# Redesigning a nanobody against a DUF3924 family protein

The target is a DUF3924 family protein from Bacillaceae, and the binder is a nanobody. Residues are numbered sequentially along each chain.

Target sequence: MQTIKTITIRLNEQEVNYVQLLQNKYKQKFGINISQSALFRLLLQKEAEKLQLEEEEIKTRDANLMQRLRNIQQEKQNK

Starting nanobody: QVQLVESGGGLVQPRGSLRLSCAASGFTFSIIVMSWYRQAPGKEREMVSTISSIDGSTNYSDSVKGRFTISRDNAKNTVYLHMNSLKPEDTAVYYCNAKTFYRSPWGQGTQVTVSS

Co-folded model of the target and the binder:
């Protein structure tokens, strides 16, 4: 993987504890060791994937609404 | 429309070898872990091997350690299971699984039969 950007972050004590907690959680979820840099990349993917799933849900809801509106209009024309 | 397509199963004699392939397509996010599972008739599906996309590390069930090797082609989202020293106990349908953060689709499975 080619690195395009490096980010350096200072963490306070509570944030360090959260890093360890999340490393353990995702080690259990995926069955693999999670480094601190991998945790950051994984959290980015988590939120990006969540946003895509939410957009897909909205699109599906809107398409179903549009189909219902077309069906109502068709019923009116048949009368 | 994510897809996992397994291939390479078949009938093989004991102590023989097979290579299974699993090609992943349609994924918009990185696959974090790819795995092989197997299910023999009347048994629960069990883990055979995993490979991390994060660091390339691998894991194996005790029943296959030293005989099976998982590998991946970084360019193609394809994993392989190299099975050596096959035993009748390895007879099962072998399934590929790929995990993103929220999704964990399965392939259709490929039959491996080791004659007794």
């Amino acid at each position: 993987m080619q690195t395009i950007k490096t980010i350096t972050i200072r963490l306070n004590e509570q944030e360090v504890n959260y890093v360890q907690l999340l490393q353990n959680k995702y080690k259990q979820k995926f069955g693999i060791n999670i480094s601190q840099s991998a945790l950051f990349r994984l959290l980015l993917q988590k939120e990006a994937e969540k946003l895509q799933l939410e957009e897909e849900e909205i699109k599906t809801r809107d398409a179903n609404l549009m189909q219902r509106l077309r069906n109502i209009q068709q019923e009116k024309q048949n009368k | 429309q994510v897809q996992l397509v397994e291939s390479g199963g078949g009938l093989v004699q004991p102590r023989g070898s097979l290579r299974l392939s699993c090609a992943a397509s349609g994924f918009t996010f990185s696959i974090i872990v790819m795995s092989w599972y197997r299910q023999a008739p009347g048994k629960e599906r069990e883990m055979v091997s995993t490979i991390s996309s994060i660091d390339g590390s691998t894991n194996y069930s005790d029943s296959v350690k030293g005989r099976f090797t998982i590998s991946r082609d970084n360019a193609k989202n394809t994993v392989y299971l190299h099975m050596n020293s096959l035993k009748p106990e390895d007879t099962a349908v072998y399934y590929c699984n790929a995990k993103t953060f929220y999704r964990s689709p399965w392939g259709q499975g490929t039959q491996v039969t080791v004659s007794s």

Every structure and every change in binding described here is a computational model's prediction, not an experimental observation.

## CDR1 beside the target's I32

Q: Does V33->D leave the binding affinity of the binder intact?

A: No, predicted affinity drops sharply, so the starting nanobody remains the current lead. V33 sits in CDR1, where its side chain packs against I32 in a loop of the target. With D33, the model no longer settles on a reliable placement, so no replacement contacts can be read. The likely problem is charge: aspartate puts a negative group where a greasy side chain had met a greasy partner.

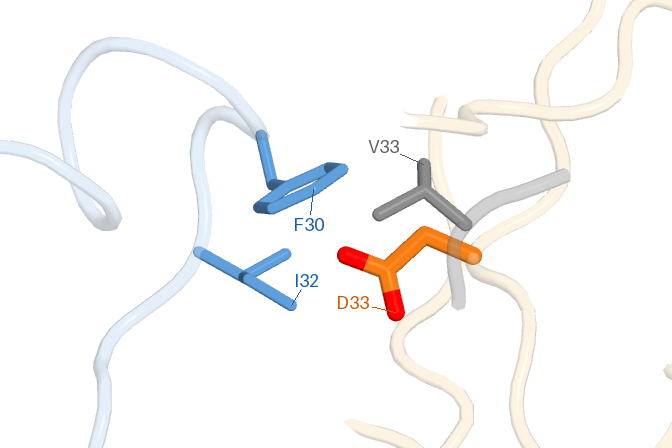
V33->D near target residues F30 and I32, modelled on the earlier pose, with the old side chain gray, the new one orange and the target blue. Only one of the repeated predictions is pictured each time, with dashes for its possible hydrogen bonds; the text follows the consensus of the predictions, so the two can differ.

Q: Is binding gained or reduced with V33->P?

A: Reduced, and by a large margin in the prediction; the current lead is unchanged. The valine's packing on the target's I32 is again the contact at stake, and again the model finds no dependable pose. Proline is nonpolar, so lost greasiness is a poor explanation this time. Its rigid ring restricts the backbone, which may not suit this stretch of CDR1.

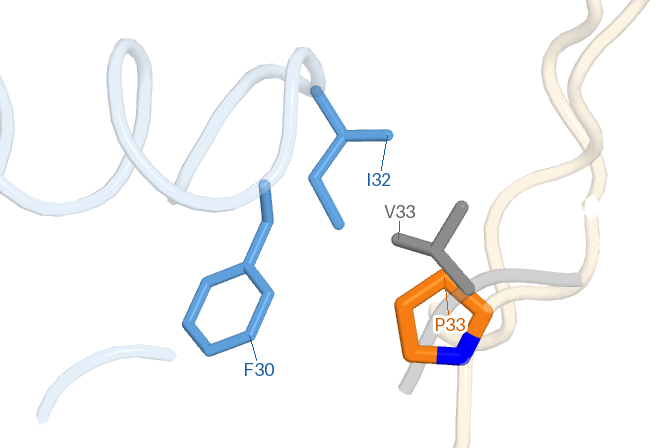
V33->P near target residues F30 and I32, modelled on the earlier pose.

## CDR3 on the helix, CDR2 at the loop

Q: Assume Y102->L were introduced. Is binding to the target predicted to drop?

A: Yes, it's predicted to drop, plainly though not drastically, and the current lead stays. Y102, in CDR3, packs across K46, E49, K50 and L53 on a target helix. Leucine leaves the model without a trustworthy placement. It is still hydrophobic, but it lacks the broad aromatic ring and the hydroxyl, and that ring is probably what lets tyrosine cover such a mixed patch of charged and greasy side chains.

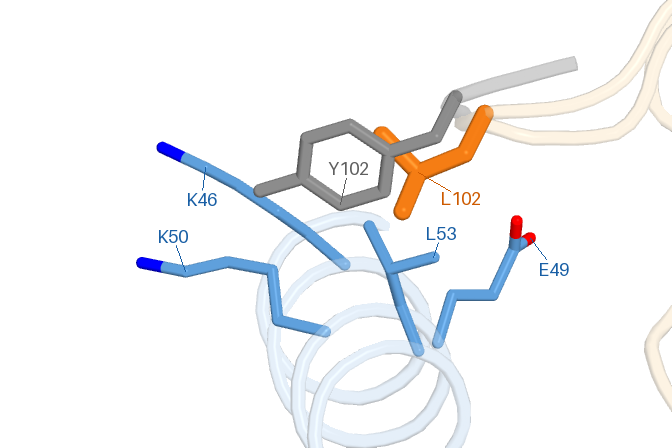
Y102->L beside target residues K46, E49, K50 and L53.

Q: Does S52->D leave the binding affinity of the binder intact?

A: No, the model expects a large loss of affinity, and the current lead holds its place. S52 is a small CDR2 residue resting against the target's I32. Once it becomes aspartate, no clear pose emerges. Serine is polar but uncharged, so it can sit beside an isoleucine at little cost. A full negative charge there is probably much less comfortable.

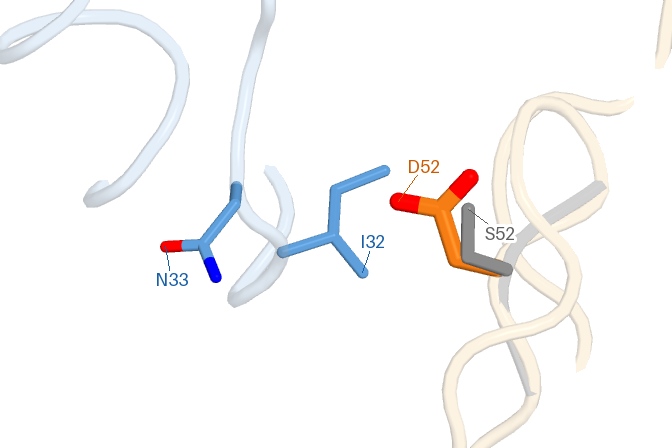
S52->D near target residues I32 and N33, modelled on the earlier pose.

Q: Is binding gained or reduced with I54->Y?

A: Gained, according to the prediction, by a clear step. This design becomes the current lead, so Y54 is carried forward. I54, also in CDR2, packs on the target's I32 and A38. Y54 keeps both and adds I34 and L42. Elsewhere, the backbone hydrogen bond from the binder's F101 to the target's K29 disappears, so the change has a cost. The larger aromatic side chain likely pays for it by covering more of the target's nonpolar surface.

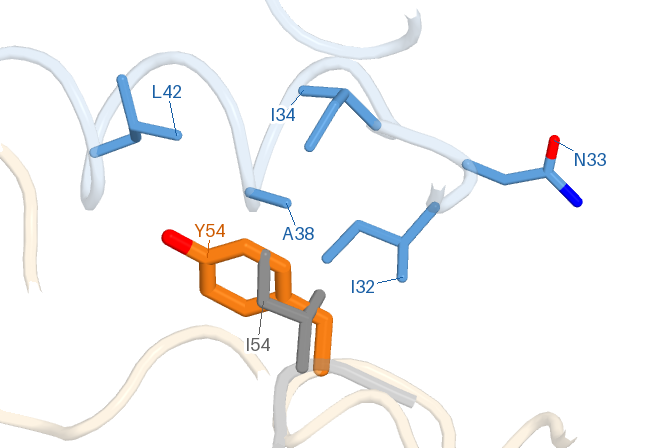
I54->Y beside target residues I32, I34, A38 and L42.

## CDR1 again, from loop to helix

Q: Assume V33->L were introduced. Is binding to the target predicted to drop?

A: Yes, a large drop is predicted, and the current lead stays. In this lead, V33 packs on both F30 and I32 of the target. L33 keeps F30 but loses I32. The binder's R103 picks up packing on the target's L53, which evidently doesn't compensate. Leucine is as greasy as valine and only slightly larger, so the site seems sensitive to size and shape as well as polarity.

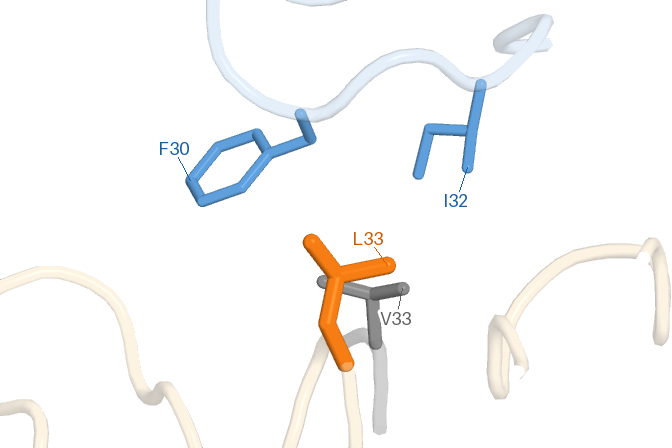
V33->L beside target residues F30 and I32.

Q: Does F29->S leave the binding affinity of the binder intact?

A: No, predicted affinity falls a long way, leaving the current lead in place. F29 is a CDR1 residue that packs along the target helix on Q45, A48, E49 and Q52. With S29 the model offers no pose worth reading. Serine is far smaller and has no ring, so it probably cannot fill the space that phenylalanine occupies against the helix.

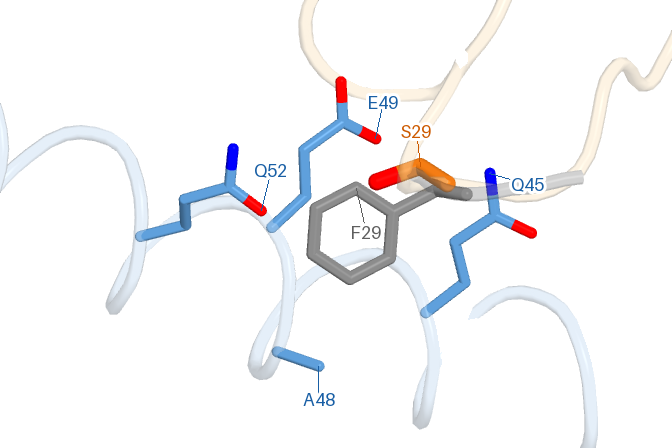
F29->S near target residues Q45, A48, E49 and Q52, modelled on the earlier pose.

## All three CDRs across helix and loop

Q: Is binding gained or reduced with Y102->D?

A: Reduced, with a large predicted loss; the current lead stands. In the lead, Y102 of CDR3 packs on the target's K46, E49, K50 and L53, and its backbone also hydrogen-bonds to E49. The model has no settled placement for D102. The nearby lysines might seem to invite a negative charge, but E49 is negative too, and aspartate has no ring to spread over the patch. Both are plausible reasons for the loss.

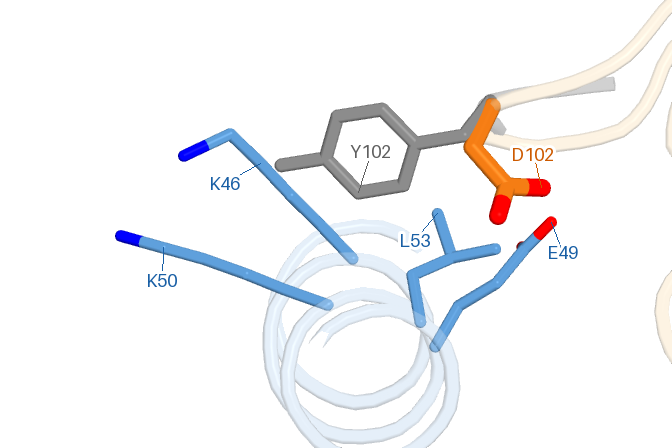
Y102->D near target residues K46, E49, K50 and L53, modelled on the earlier pose.

Q: Assume Y54->S were introduced. Is binding to the target predicted to drop?

A: Yes, and the predicted drop is large, so Y54 remains in the current lead. This CDR2 tyrosine packs on I32, I34, A38 and L42 of the target. Swapping it for serine leaves the pose unresolved. A small, polar side chain offers little to a nonpolar surface, which probably accounts for the loss.

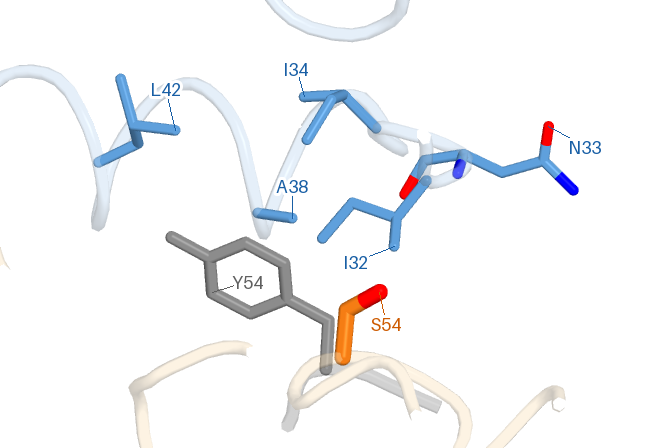
Y54->S near target residues I32, I34, A38 and L42, modelled on the earlier pose.

Q: Does F29->T leave the binding affinity of the binder intact?

A: No, the model again predicts a steep fall in affinity, and the current lead is kept. The CDR1 phenylalanine's packing on the target's Q45, A48, E49 and Q52 is what the mutation puts at risk, and T29 yields no reliable pose. Threonine has one more methyl group than serine but is still small and ringless. As with F29->S, missing aromatic bulk is the likeliest reason.

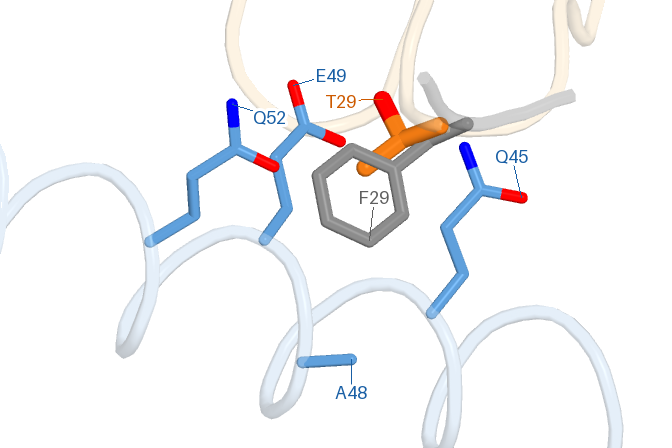
F29->T near target residues Q45, A48, E49 and Q52, modelled on the earlier pose.

Q: Is binding gained or reduced with Y54->V?

A: Reduced, by a large predicted margin, and the current lead is untouched. V54 keeps packing on the target's I32 but gives up I34, A38 and L42. The binder's K99, over in CDR3, also loses its packing on the target's F30. Valine is properly greasy, so polarity isn't the issue here. It is more likely too small to span the surface that the tyrosine covers.

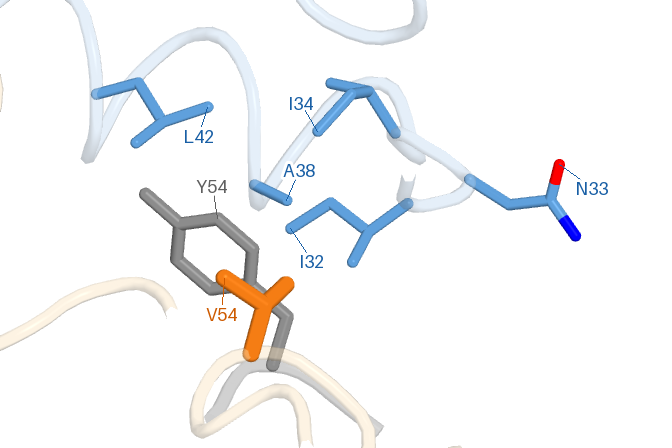
Y54->V beside target residues I32, I34, A38 and L42.

Q: Assume N59->L were introduced. Is binding to the target predicted to drop?

A: Yes, a plain drop is predicted, and the current lead stays. N59, in CDR2, has only marginal contact with the target's G31 in this lead; L59 has equally slight contact with G31 and I32. More changes in CDR1. F27 gains packing on the target's A48 and Q52, and F29 gains a backbone hydrogen bond to Q45. Meanwhile F29 loses its packing on E49 and Q52, and S30 loses its backbone hydrogen bond to Q45. Leucine's side chain cannot hydrogen-bond as asparagine's can, but these mixed contacts don't clearly explain the result.

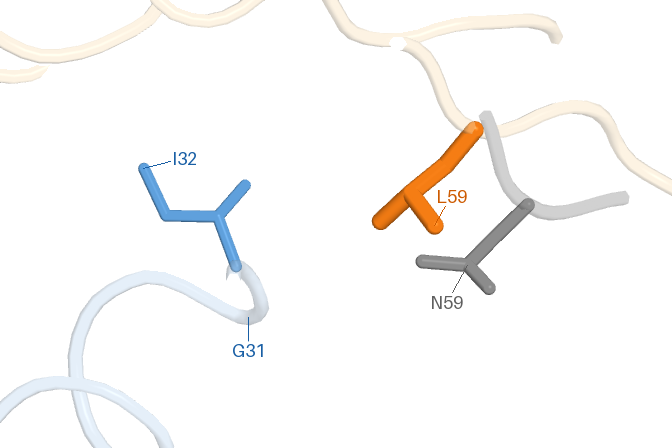
N59->L beside target residues G31 and I32.

Q: Does T100->N leave the binding affinity of the binder intact?

A: No, predicted affinity drops heavily, and the current lead is retained. T100 is a CDR3 residue that hydrogen-bonds to E49 on the target helix. N100 leaves the model without a firm pose. Asparagine can also hydrogen-bond, so the contacts alone don't explain the size of the loss. Its different size and shape may matter, but that is only a guess.

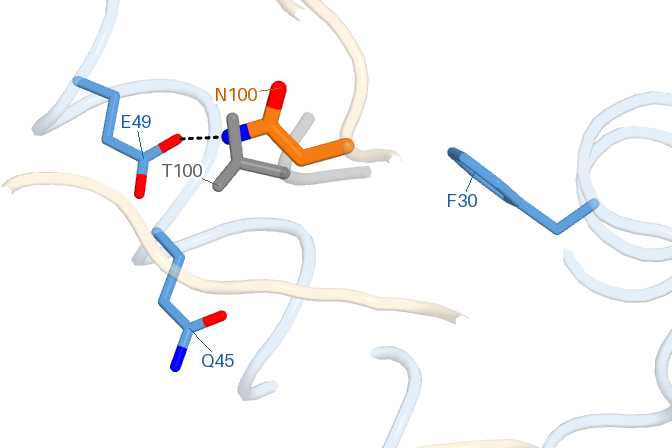
T100->N near target residues F30, Q45 and E49.

Q: Is binding gained or reduced with Y102->P?

A: Reduced, and strongly so in the prediction; the current lead keeps its tyrosine. At stake are Y102's packing on the target's K46, E49, K50 and L53 and its backbone hydrogen bond to E49. P102 gives no pose that can be trusted. Proline has neither an aromatic ring nor, within a chain, a backbone NH, so it is probably a poor stand-in on both counts.

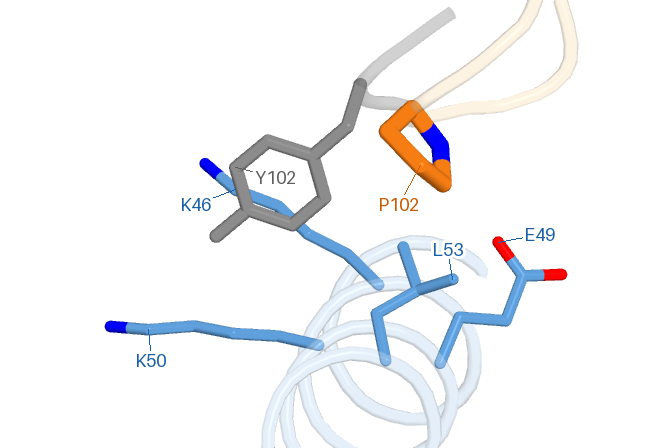
Y102->P beside target residues K46, E49, K50 and L53.

## The start of CDR1 along the helix

Q: Assume S30->L were introduced. Is binding to the target predicted to drop?

A: No, it's predicted to rise, by a clear step, and this design becomes the current lead with L30 aboard. The residue at position 30 hydrogen-bonds to the target's Q45 through its backbone, and that bond survives the mutation. The binder's I32 also gains packing on Q45. The new leucine shows no steady side-chain packing of its own here, so the contacts explain the gain only in part. The extra greasy bulk may help CDR1 settle against the helix.

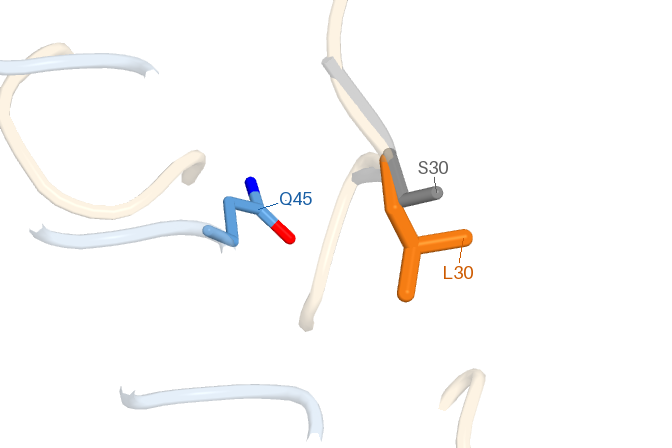
S30->L beside target residue Q45.

Q: Does F27->N leave the binding affinity of the binder intact?

A: No, predicted affinity actually increases, again by a clear step, and the design becomes the current lead. F27 has no steady contact with the target, whereas N27 hydrogen-bonds to Q52. Around it, F29 gives up packing on A48, E49 and Q52 but gains a backbone hydrogen bond to Q45, while L30 now packs on Q45 and A48. A polar side chain facing a polar glutamine is a sensible match, though the neighbors' rearrangement may contribute as well.

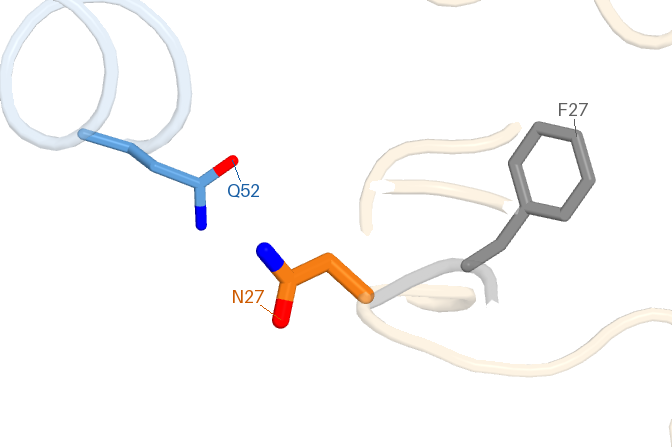
F27->N beside target residue Q52.

## The whole interface

The best design overall is this last one, which combines I54->Y, S30->L and F27->N. Its predicted binding is far better than the starting nanobody's, and the model is confident in its interface.

Final nanobody: QVQLVESGGGLVQPRGSLRLSCAASGNTFLIIVMSWYRQAPGKEREMVSTISSYDGSTNYSDSVKGRFTISRDNAKNTVYLHMNSLKPEDTAVYYCNAKTFYRSPWGQGTQVTVSS

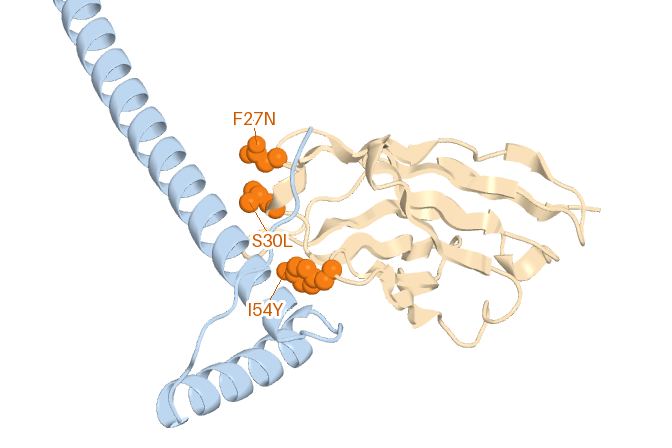
The whole final complex, with the target pale blue, the binder pale orange and the side chains that differ from the start shown as orange spheres.

## What this target wants from a binder

The predictions favor a binder that covers the target's greasy loop region and also grips the neighboring helix. At the loop, position 54 favors a large aromatic: tyrosine outranks isoleucine, and replacing it with valine or serine costs a great deal. Position 33 favors valine itself, since leucine, proline and aspartate all fare much worse. Position 52 is best left as a small, uncharged serine, at least compared with aspartate, and position 59 favors asparagine over leucine, for reasons that remain unclear.

Along the helix, positions 29 and 102 call for aromatics. Neither serine nor threonine replaces F29, and leucine, aspartate and proline all fall short of Y102. T100, which hydrogen-bonds to the target's E49, is preferred over asparagine. Leucine at 30 and asparagine at 27 are each favored, the latter with a hydrogen bond to the target's Q52. F101 packs widely in the final model, on Y26, K29, F30, L42 and K46, but it was never varied, so its importance is untested.

As for what to avoid, the predictions disfavor aspartate at 33, 52 and 102, proline at 33 and 102, and small side chains at 29 and 54. Greasiness alone isn't enough: size and shape appear to matter too.